Reading substitutions in a minibinder against pantetheine-phosphate adenylyltransferase

The target is pantetheine-phosphate adenylyltransferase from Sphingomonas, an enzyme of coenzyme A biosynthesis.

Target sequence: MNRVAVYTGTFDPLTLGHVDIIRRAARLADRLIVGVSTNSLKSPLFTLDQRVASLRREVATIASHIDVQEFAGLAVAFAQTVGAQFVVRGLRSGTDLDYESAMAAMNGTMTPQIDTVFLVAAPAFAPIASSLVKDVARGGGSIEHFVPAAVAAEIRAHTR

Starting minibinder, 63 residues: MKIIDTIYIPLNDDKGGSKLYRFEISDDEEDREKVIKELEKAMKHLSPEKRELAKDIIRRLMQ

The predicted pose of the binder on its target:
Amino acid sequence: MNRVAVYTGTFDPLTLGHVDIIRRAARLADRLIVGVSTNSLKSPLFTLDQRVASLRREVATIASHIDVQEFAGLAVAFAQTVGAQFVVRGLRSGTDLDYESAMAAMNGTMTPQIDTVFLVAAPAFAPIASSLVKDVARGGGSIEHFVPAAVAAEIRAHTR
Amino acid sequence: MKIIDTIYIPLNDDKGGSKLYRFEISDDEEDREKVIKELEKAMKHLSPEKRELAKDIIRRLMQ
């Protein structure tokens, strides 16, 4: 195998937008590592262990060459640690592009061996953000259209 | 012709800048070959390693 990529996030919760990017990113590499950030979350819906378990369950239905790992700190440092050649980022909007291009330029300066690749969200998934899903769930709204079915069940079981 | 994927790949130039190039992948086979030609032209000043990485990524998107 000669292509290793990473895709990172908090996945609190895992959304259909994340799954779409993971499925597409898996085609770009011989090994895809989905990194779950251990960085502090404000008002987490799920524990780290729950997020990792959900992610492992869902990626197993996508491809056999996807691994799930926890990481702390910067995504490019994680990419170096696991021997990845590039980081995948999802883009939802033009505002995201401005921010993400600046970050990619900074990362290229700091770690020139690690490139960044941006996959544009499919229109159906562009409005889905974990923070929005979390807000809707906590407000008692329906979230089945935004997350995988098993994740929706987990959210419903969290009667908070 | 329908666009089935859109990807941005940052390409560093010789001047030390980083510029994101946009590639649209369509369901039309001939259009896909045009994307590879555009990518090869845009990448002529990248390192051989980065050129091969970018080409490999685009080829994989095209299935």

The binder's first strand runs alongside a target strand, with T6 and Y8 making backbone hydrogen bonds to target V120 and F118. Its second helix rests L53, I57 and L61 against a patch that includes target F86 and L28. Binder D5 forms salt bridges with target R24 and R27, while binder K50, D56 and R60 pair with target D115, R3 and D30, respectively.

All structures and changes in binding here are computed, and none has been checked by experiment. Each variant makes substitutions in the baseline, the best design so far, and is compared with it.

Q: What is the likely effect of I7→F/L20→K?

A: Likely a loss in binding. In the baseline, I7 touches target V117 and L119, and L20 touches target S101 and F118. The variant cannot be placed reliably, so its contacts are unknown. Added bulk at 7 or charge beside an aromatic ring could be responsible.

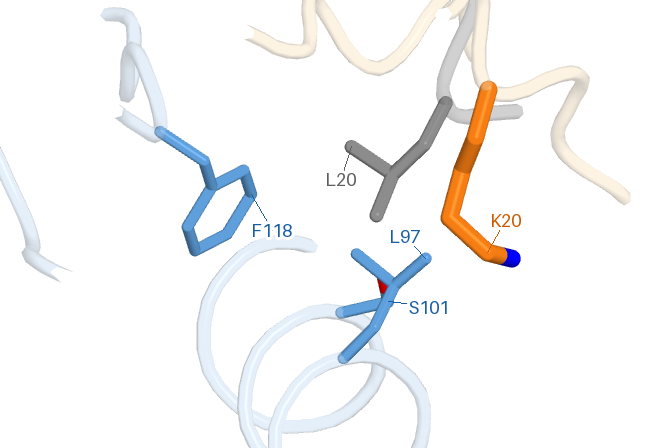
L20→K near target L97, S101 and F118; in all close-ups the old side chain is gray, the new one orange and the target's residues blue. Each close-up shows one of several predicted models, with close polar atoms joined by dashes; the text counts only contacts that most of the models share.

Q: With R60→K, would you expect a stronger or weaker binder?

A: Weaker, by prediction. R60 lies against target L28 and A29 and pairs with D30. Lysine keeps the charge, yet the model finds no dependable pose on this baseline, leaving the cause unclear.

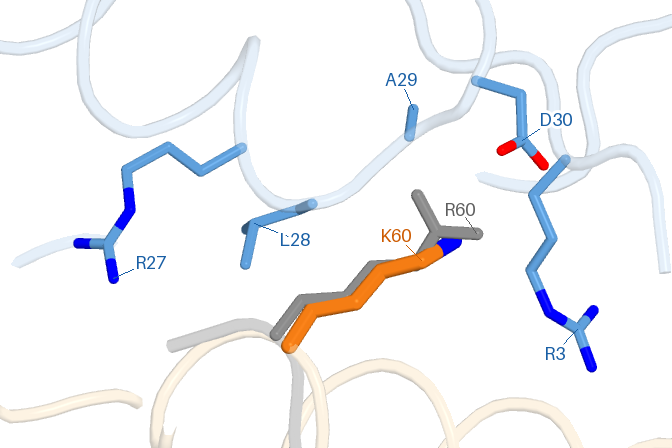
R60→K beside target L28, A29 and D30.

Q: Is the E38→L variant predicted to be a better binder than the baseline?

A: No, a poorer one. E38, in the binder's first helix, has no lasting contact with the target, and the variant's placement is uncertain. Contacts do not explain this result.

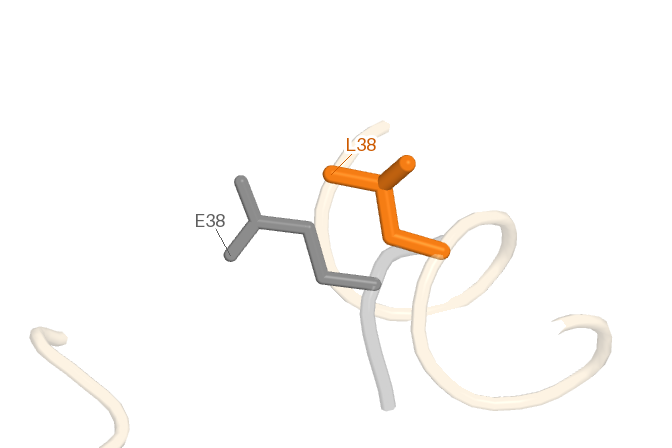
E38→L, with no target residue close enough to show.

Q: What is L53→K/L61→F likely to do?

A: It likely weakens binding. L53 nestles among target R3, F86 and D115, and L61 meets target L28. No trustworthy pose emerges. Lysine may be unwelcome near R3, or phenylalanine too bulky, but the two cannot be separated.

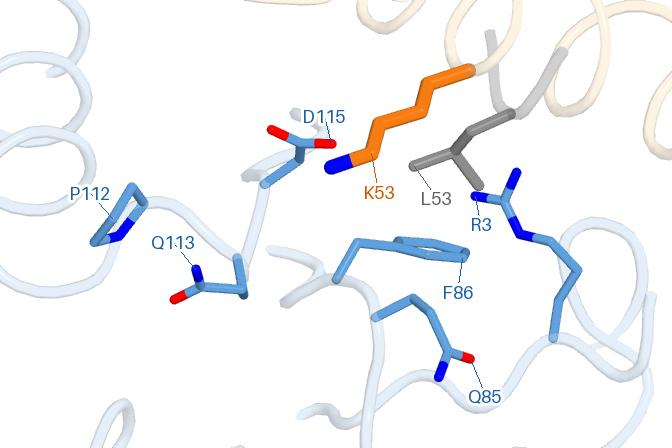
L53→K among target R3, Q85, F86 and D115.

Q: Would R60→M make the binder stronger or weaker?

A: Weaker, the model suggests, with no settled pose. Methionine could offer target L28 a nonpolar chain but cannot form a salt bridge with D30. Charge alone is an incomplete explanation, since lysine also loses here.

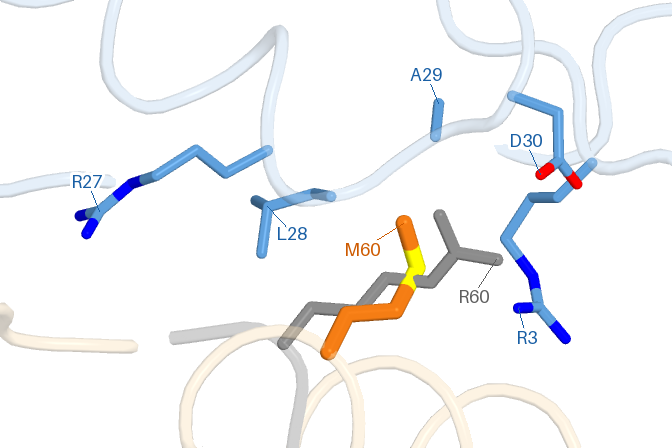
R60→M near target L28, A29 and D30.

Q: Does L61→I give a better binder than the baseline?

A: No, it is predicted to be poorer. Isoleucine branches closer to the backbone, which might disturb the helix or leucine's fit against target L28. Without a reliable pose, that remains a guess.

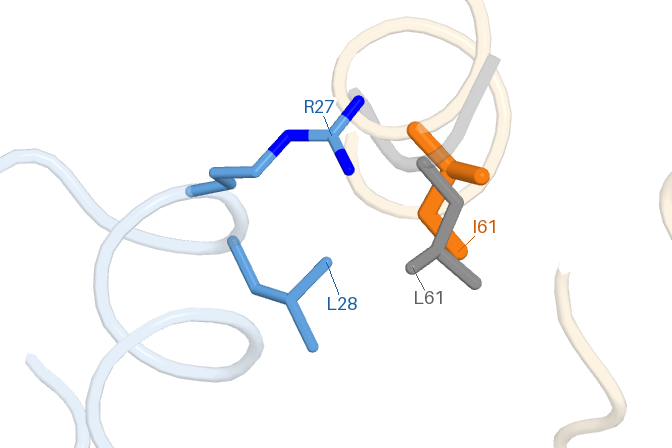
L61→I beside target R27 and L28.

Q: What is the likely effect of T6→K/R60→W?

A: Likely a loss. T6 pairs with target V120 and R60 with target D30. Tryptophan removes the charge at 60 and adds a large ring, but the binder's position becomes uncertain and neither substitution can be singled out.

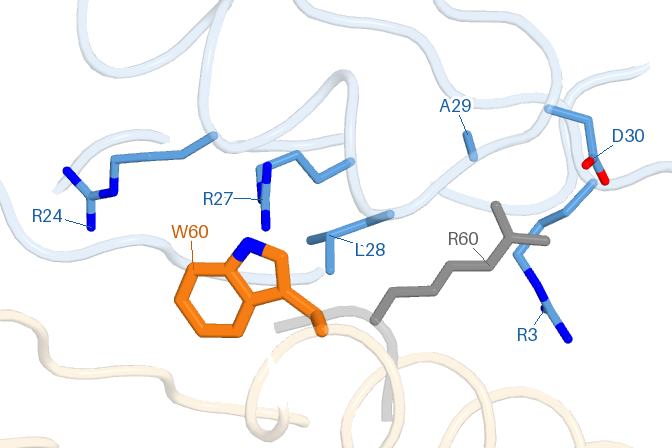
R60→W near target R27, L28, A29 and D30.

Q: With T6→S, would you expect stronger or weaker binding?

A: Stronger, by prediction, and S6 joins the baseline. Serine lacks threonine's methyl group but keeps both the backbone hydrogen bond and the contact with target V120. Binder L53 loses touch with target D115. These contacts offer no clear reason for the gain.

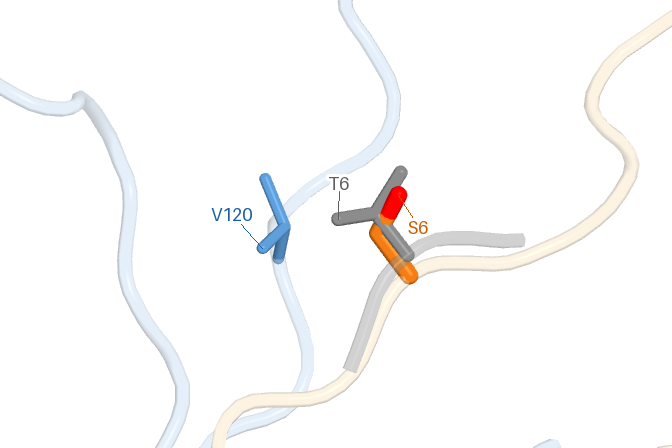
T6→S next to target V120.

Q: Is the P10→Q variant a better binder than the baseline?

A: Yes, it is predicted to be far better, and Q10 is carried forward. Proline simply rests against target T116. Glutamine makes a backbone hydrogen bond with T116, hydrogen bonds to the side chain and backbone of target S101, and lies against F118. Proline has no backbone NH to donate, so replacing it plausibly lets the strand pairing extend.

Nearby, binder L11 now meets target D115, while binder N12 touches target G108 and bonds to the backbone of P112. Binder L20 loses its contact with target S101, and binder E52 its backbone bond to target R3.

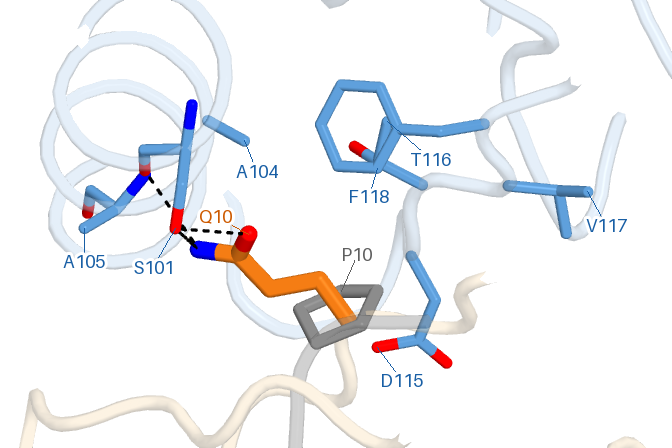
P10→Q with target S101, T116 and F118.

Q: What is L53→F likely to do?

A: Likely no real change, so leucine stays. L53 now touches target R3, Q85, F86 and D115. Phenylalanine keeps only R3 and F86, and binder R60 slips off target A29. A large hydrophobic side chain against F86 may be enough here.

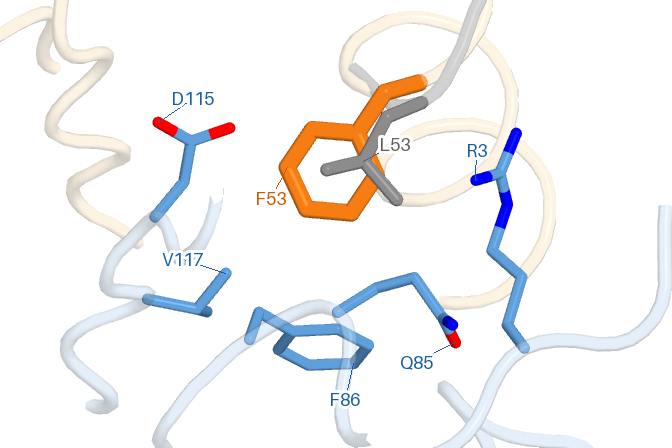
L53→F among target R3, Q85, F86 and D115.

Q: Would Y8→L/Q10→L make the binder stronger or weaker?

A: Weaker, according to the model. Both positions keep their backbone pairing, but L8 no longer reaches target V120. L10 touches target A104 and gives up F118 and the hydrogen bonds to S101. This suggests that side chains matter beyond the pairing, though either substitution could cause the loss.

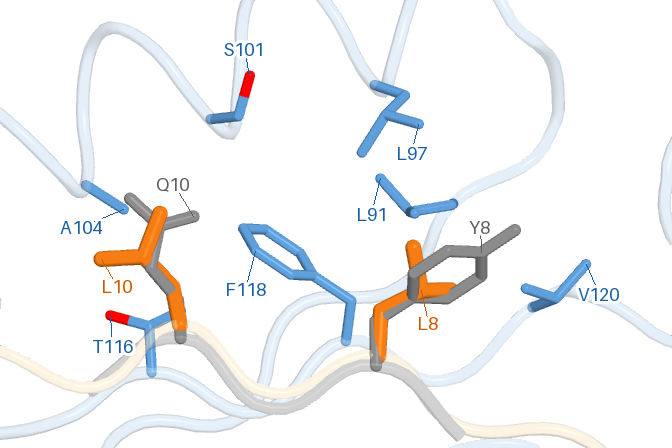
Y8→L/Q10→L near target S101, A104, F118 and V120.

Q: Does K34→L give a better binder than the baseline?

A: No, they are predicted to be on par, and K34 stays. Neither side chain at this position in the binder's first helix holds a contact with the target, which fits the neutral result.

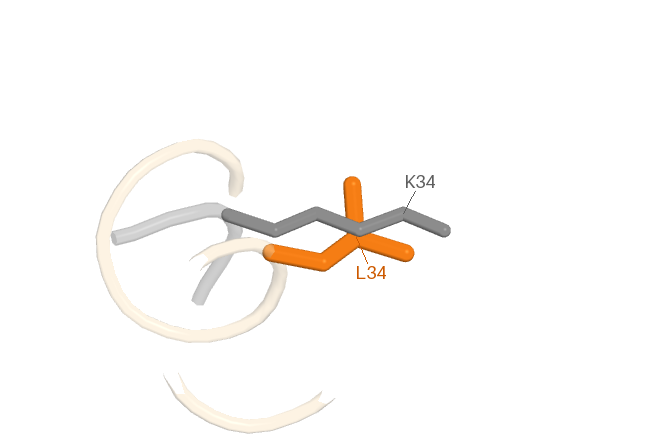
K34→L, with no target residue near enough to draw.

Q: What is the likely effect of S18→K/L53→A?

A: Likely a large loss. K18 makes fuller contact with target A105 than serine does, but A53 only grazes target R3 and leaves Q85, F86 and D115. Binder Q10 also loses target F118, and binder N12 loses target G108 and a hydrogen bond to D115. The space left at 53 is a plausible cause, though K18 may contribute.

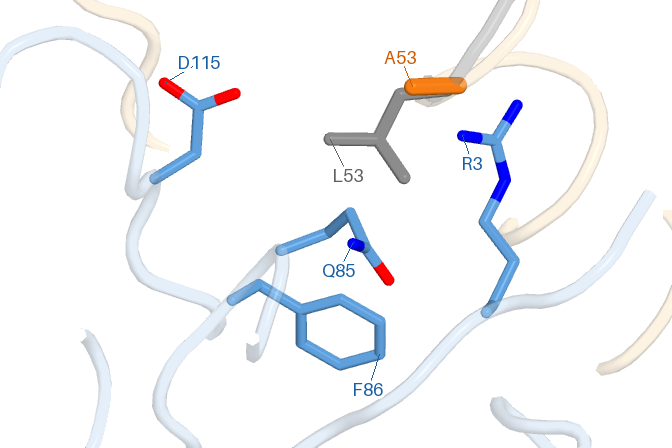
L53→A beside target R3, Q85, F86 and D115.

Q: With I57→P/R60→L, would you expect a stronger or weaker binder?

A: Much weaker, by prediction. I57 sits against target L28 and F86, whereas proline merely brushes L28 and tends to disrupt helices. L60 keeps target L28 but loses R3, A29 and the salt bridge to D30. Binder N12, G16 and K50 lose contacts too, so the pair seems to unsettle more than its own patch.

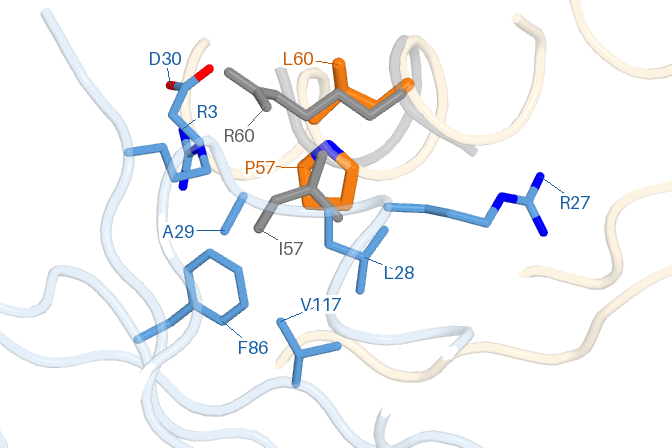
I57→P/R60→L near target L28, A29, D30 and F86.

Q: Is the L11→Y/L53→Q variant a better binder than the baseline?

A: No, it is predicted to be poorer. Y11 touches target D115 as leucine does, but polar Q53 retains only target R3. Binder K50 loses its bond to target P112 and its close fit against D115. Binder R60 gains a backbone bond to target R27, yet leaves A29 and approaches the like-charged R3. Uncovering target F86 may again be costly, though the substitutions are not tested apart.

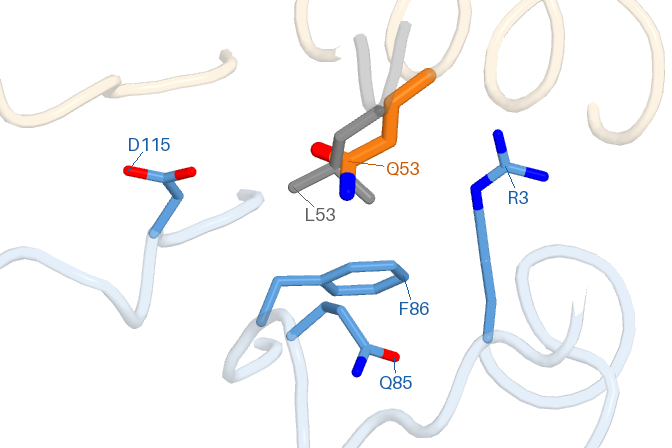
L53→Q with target R3, Q85, F86 and D115.

Q: What is N12→R likely to do?

A: It likely weakens binding. Asparagine's short amide hydrogen bonds to target D115 and the backbones of P112 and I114. Arginine trades these for bonds to the backbones of target A105 and G108, though its own backbone still bonds to D115. Binder G16 and K50 lose bonds to target T109 and P112, respectively. This loop seems to suit a compact polar side chain.

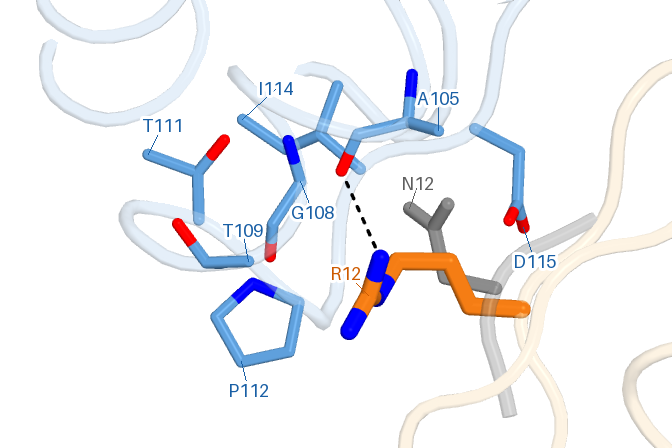
N12→R near target A105, G108, P112, I114 and D115.

Q: Would D56→A make the binder stronger or weaker?

A: Neither; predicted binding is comparable, and D56 stays. Alanine loses the salt bridge to target R3 but still touches it. Binder L53 loses R3, while binder R60 gains a bond to the backbone of target A29. The salt bridge appears dispensable.

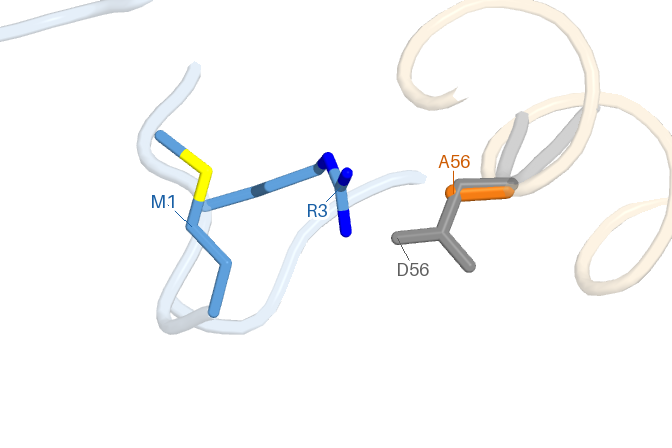
D56→A beside target M1 and R3.

Q: Does D5→E/R60→K give a better binder than the baseline?

A: Yes, it is predicted to be better, and both substitutions are kept. The longer E5 preserves the salt bridge to target R24. K60 holds target L28, A29 and D30 but no longer touches the positive R3, and binder I7 gains target L28. Recall that R60→K alone loses on the starting design. The difference could come from E5 or from the S6 and Q10 now present, so neither new substitution earns the credit alone.

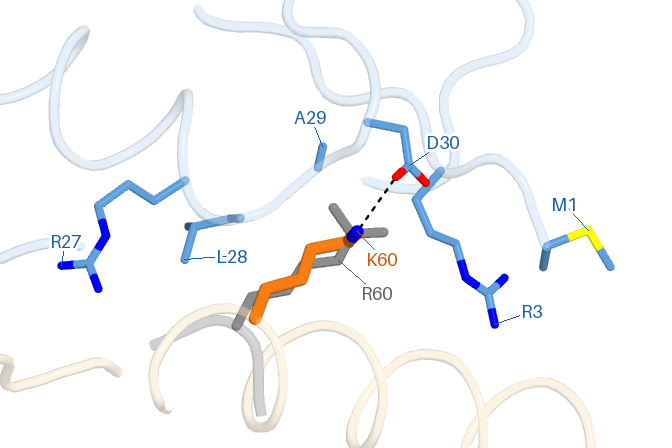
R60→K near target R3, L28, A29 and D30.

Q: What is the likely effect of I9→V/K50→I?

A: Likely a large loss. V9 still touches target V117, as isoleucine does. K50 forms a salt bridge with target D115 and bonds to the backbone of P112, while I50 can do neither and scarcely reaches D115. Binder K60 also loses target A29. The missing lysine is the likelier cause, but it is not tested alone.

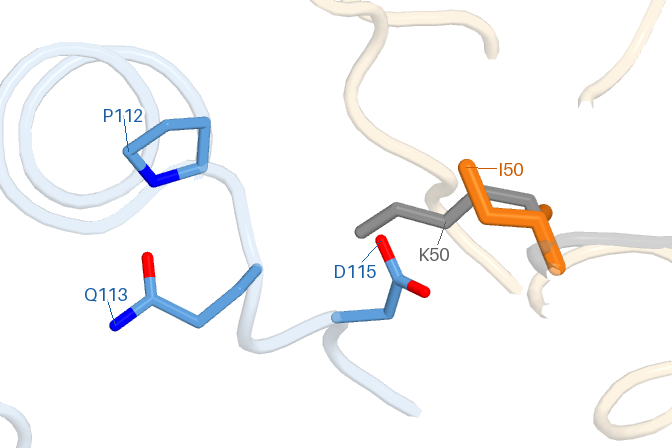
K50→I beside target P112, Q113 and D115.

The best design overall carries D5→E/T6→S/P10→Q/R60→K. It is predicted to bind far better than the start, and its interface is modelled with confidence.

Final sequence: MKIIESIYIQLNDDKGGSKLYRFEISDDEEDREKVIKELEKAMKHLSPEKRELAKDIIRKLMQ

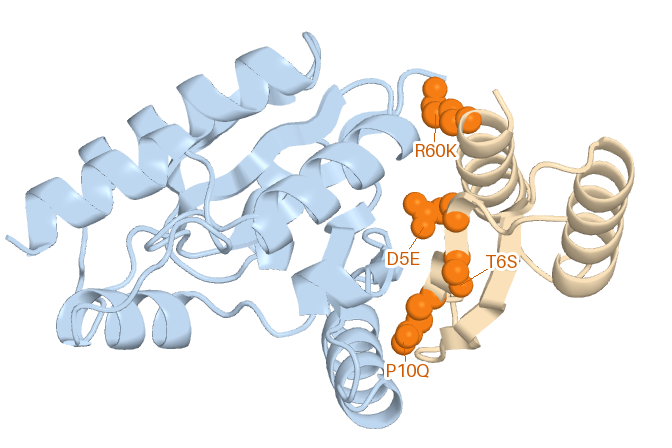
The final complex, with the target pale blue, the binder pale orange and side chains that differ from the start as orange spheres.

What does this target want from a binder? The predictions favor a strand that pairs with target T116 and F118, with hydrophobic I7 and I9 against target V117 and aromatic Y8 reaching target L97, F118 and V120. The clearest gain is glutamine at binder position 10, which supplies a backbone donor and an amide for target S101. Compact, polar N12 suits the target's P112 loop. Serine is favored over threonine at 6, though the final model shows no steady contact there.

On the binder's second helix, the predictions favor leucine or phenylalanine at 53 and hydrophobic I57 and L61, covering target F86 and L28. They also favor positive side chains at 50 and 60 for target D115 and D30, and an acid at 5 for target R24. Binder positions 34 and 56 tolerate the changes tried. The predictions argue against proline at 10 and arginine at 12. Less firmly, because these come from paired substitutions, they argue against proline at 57, small or polar residues at 53, and losing the charge at 50.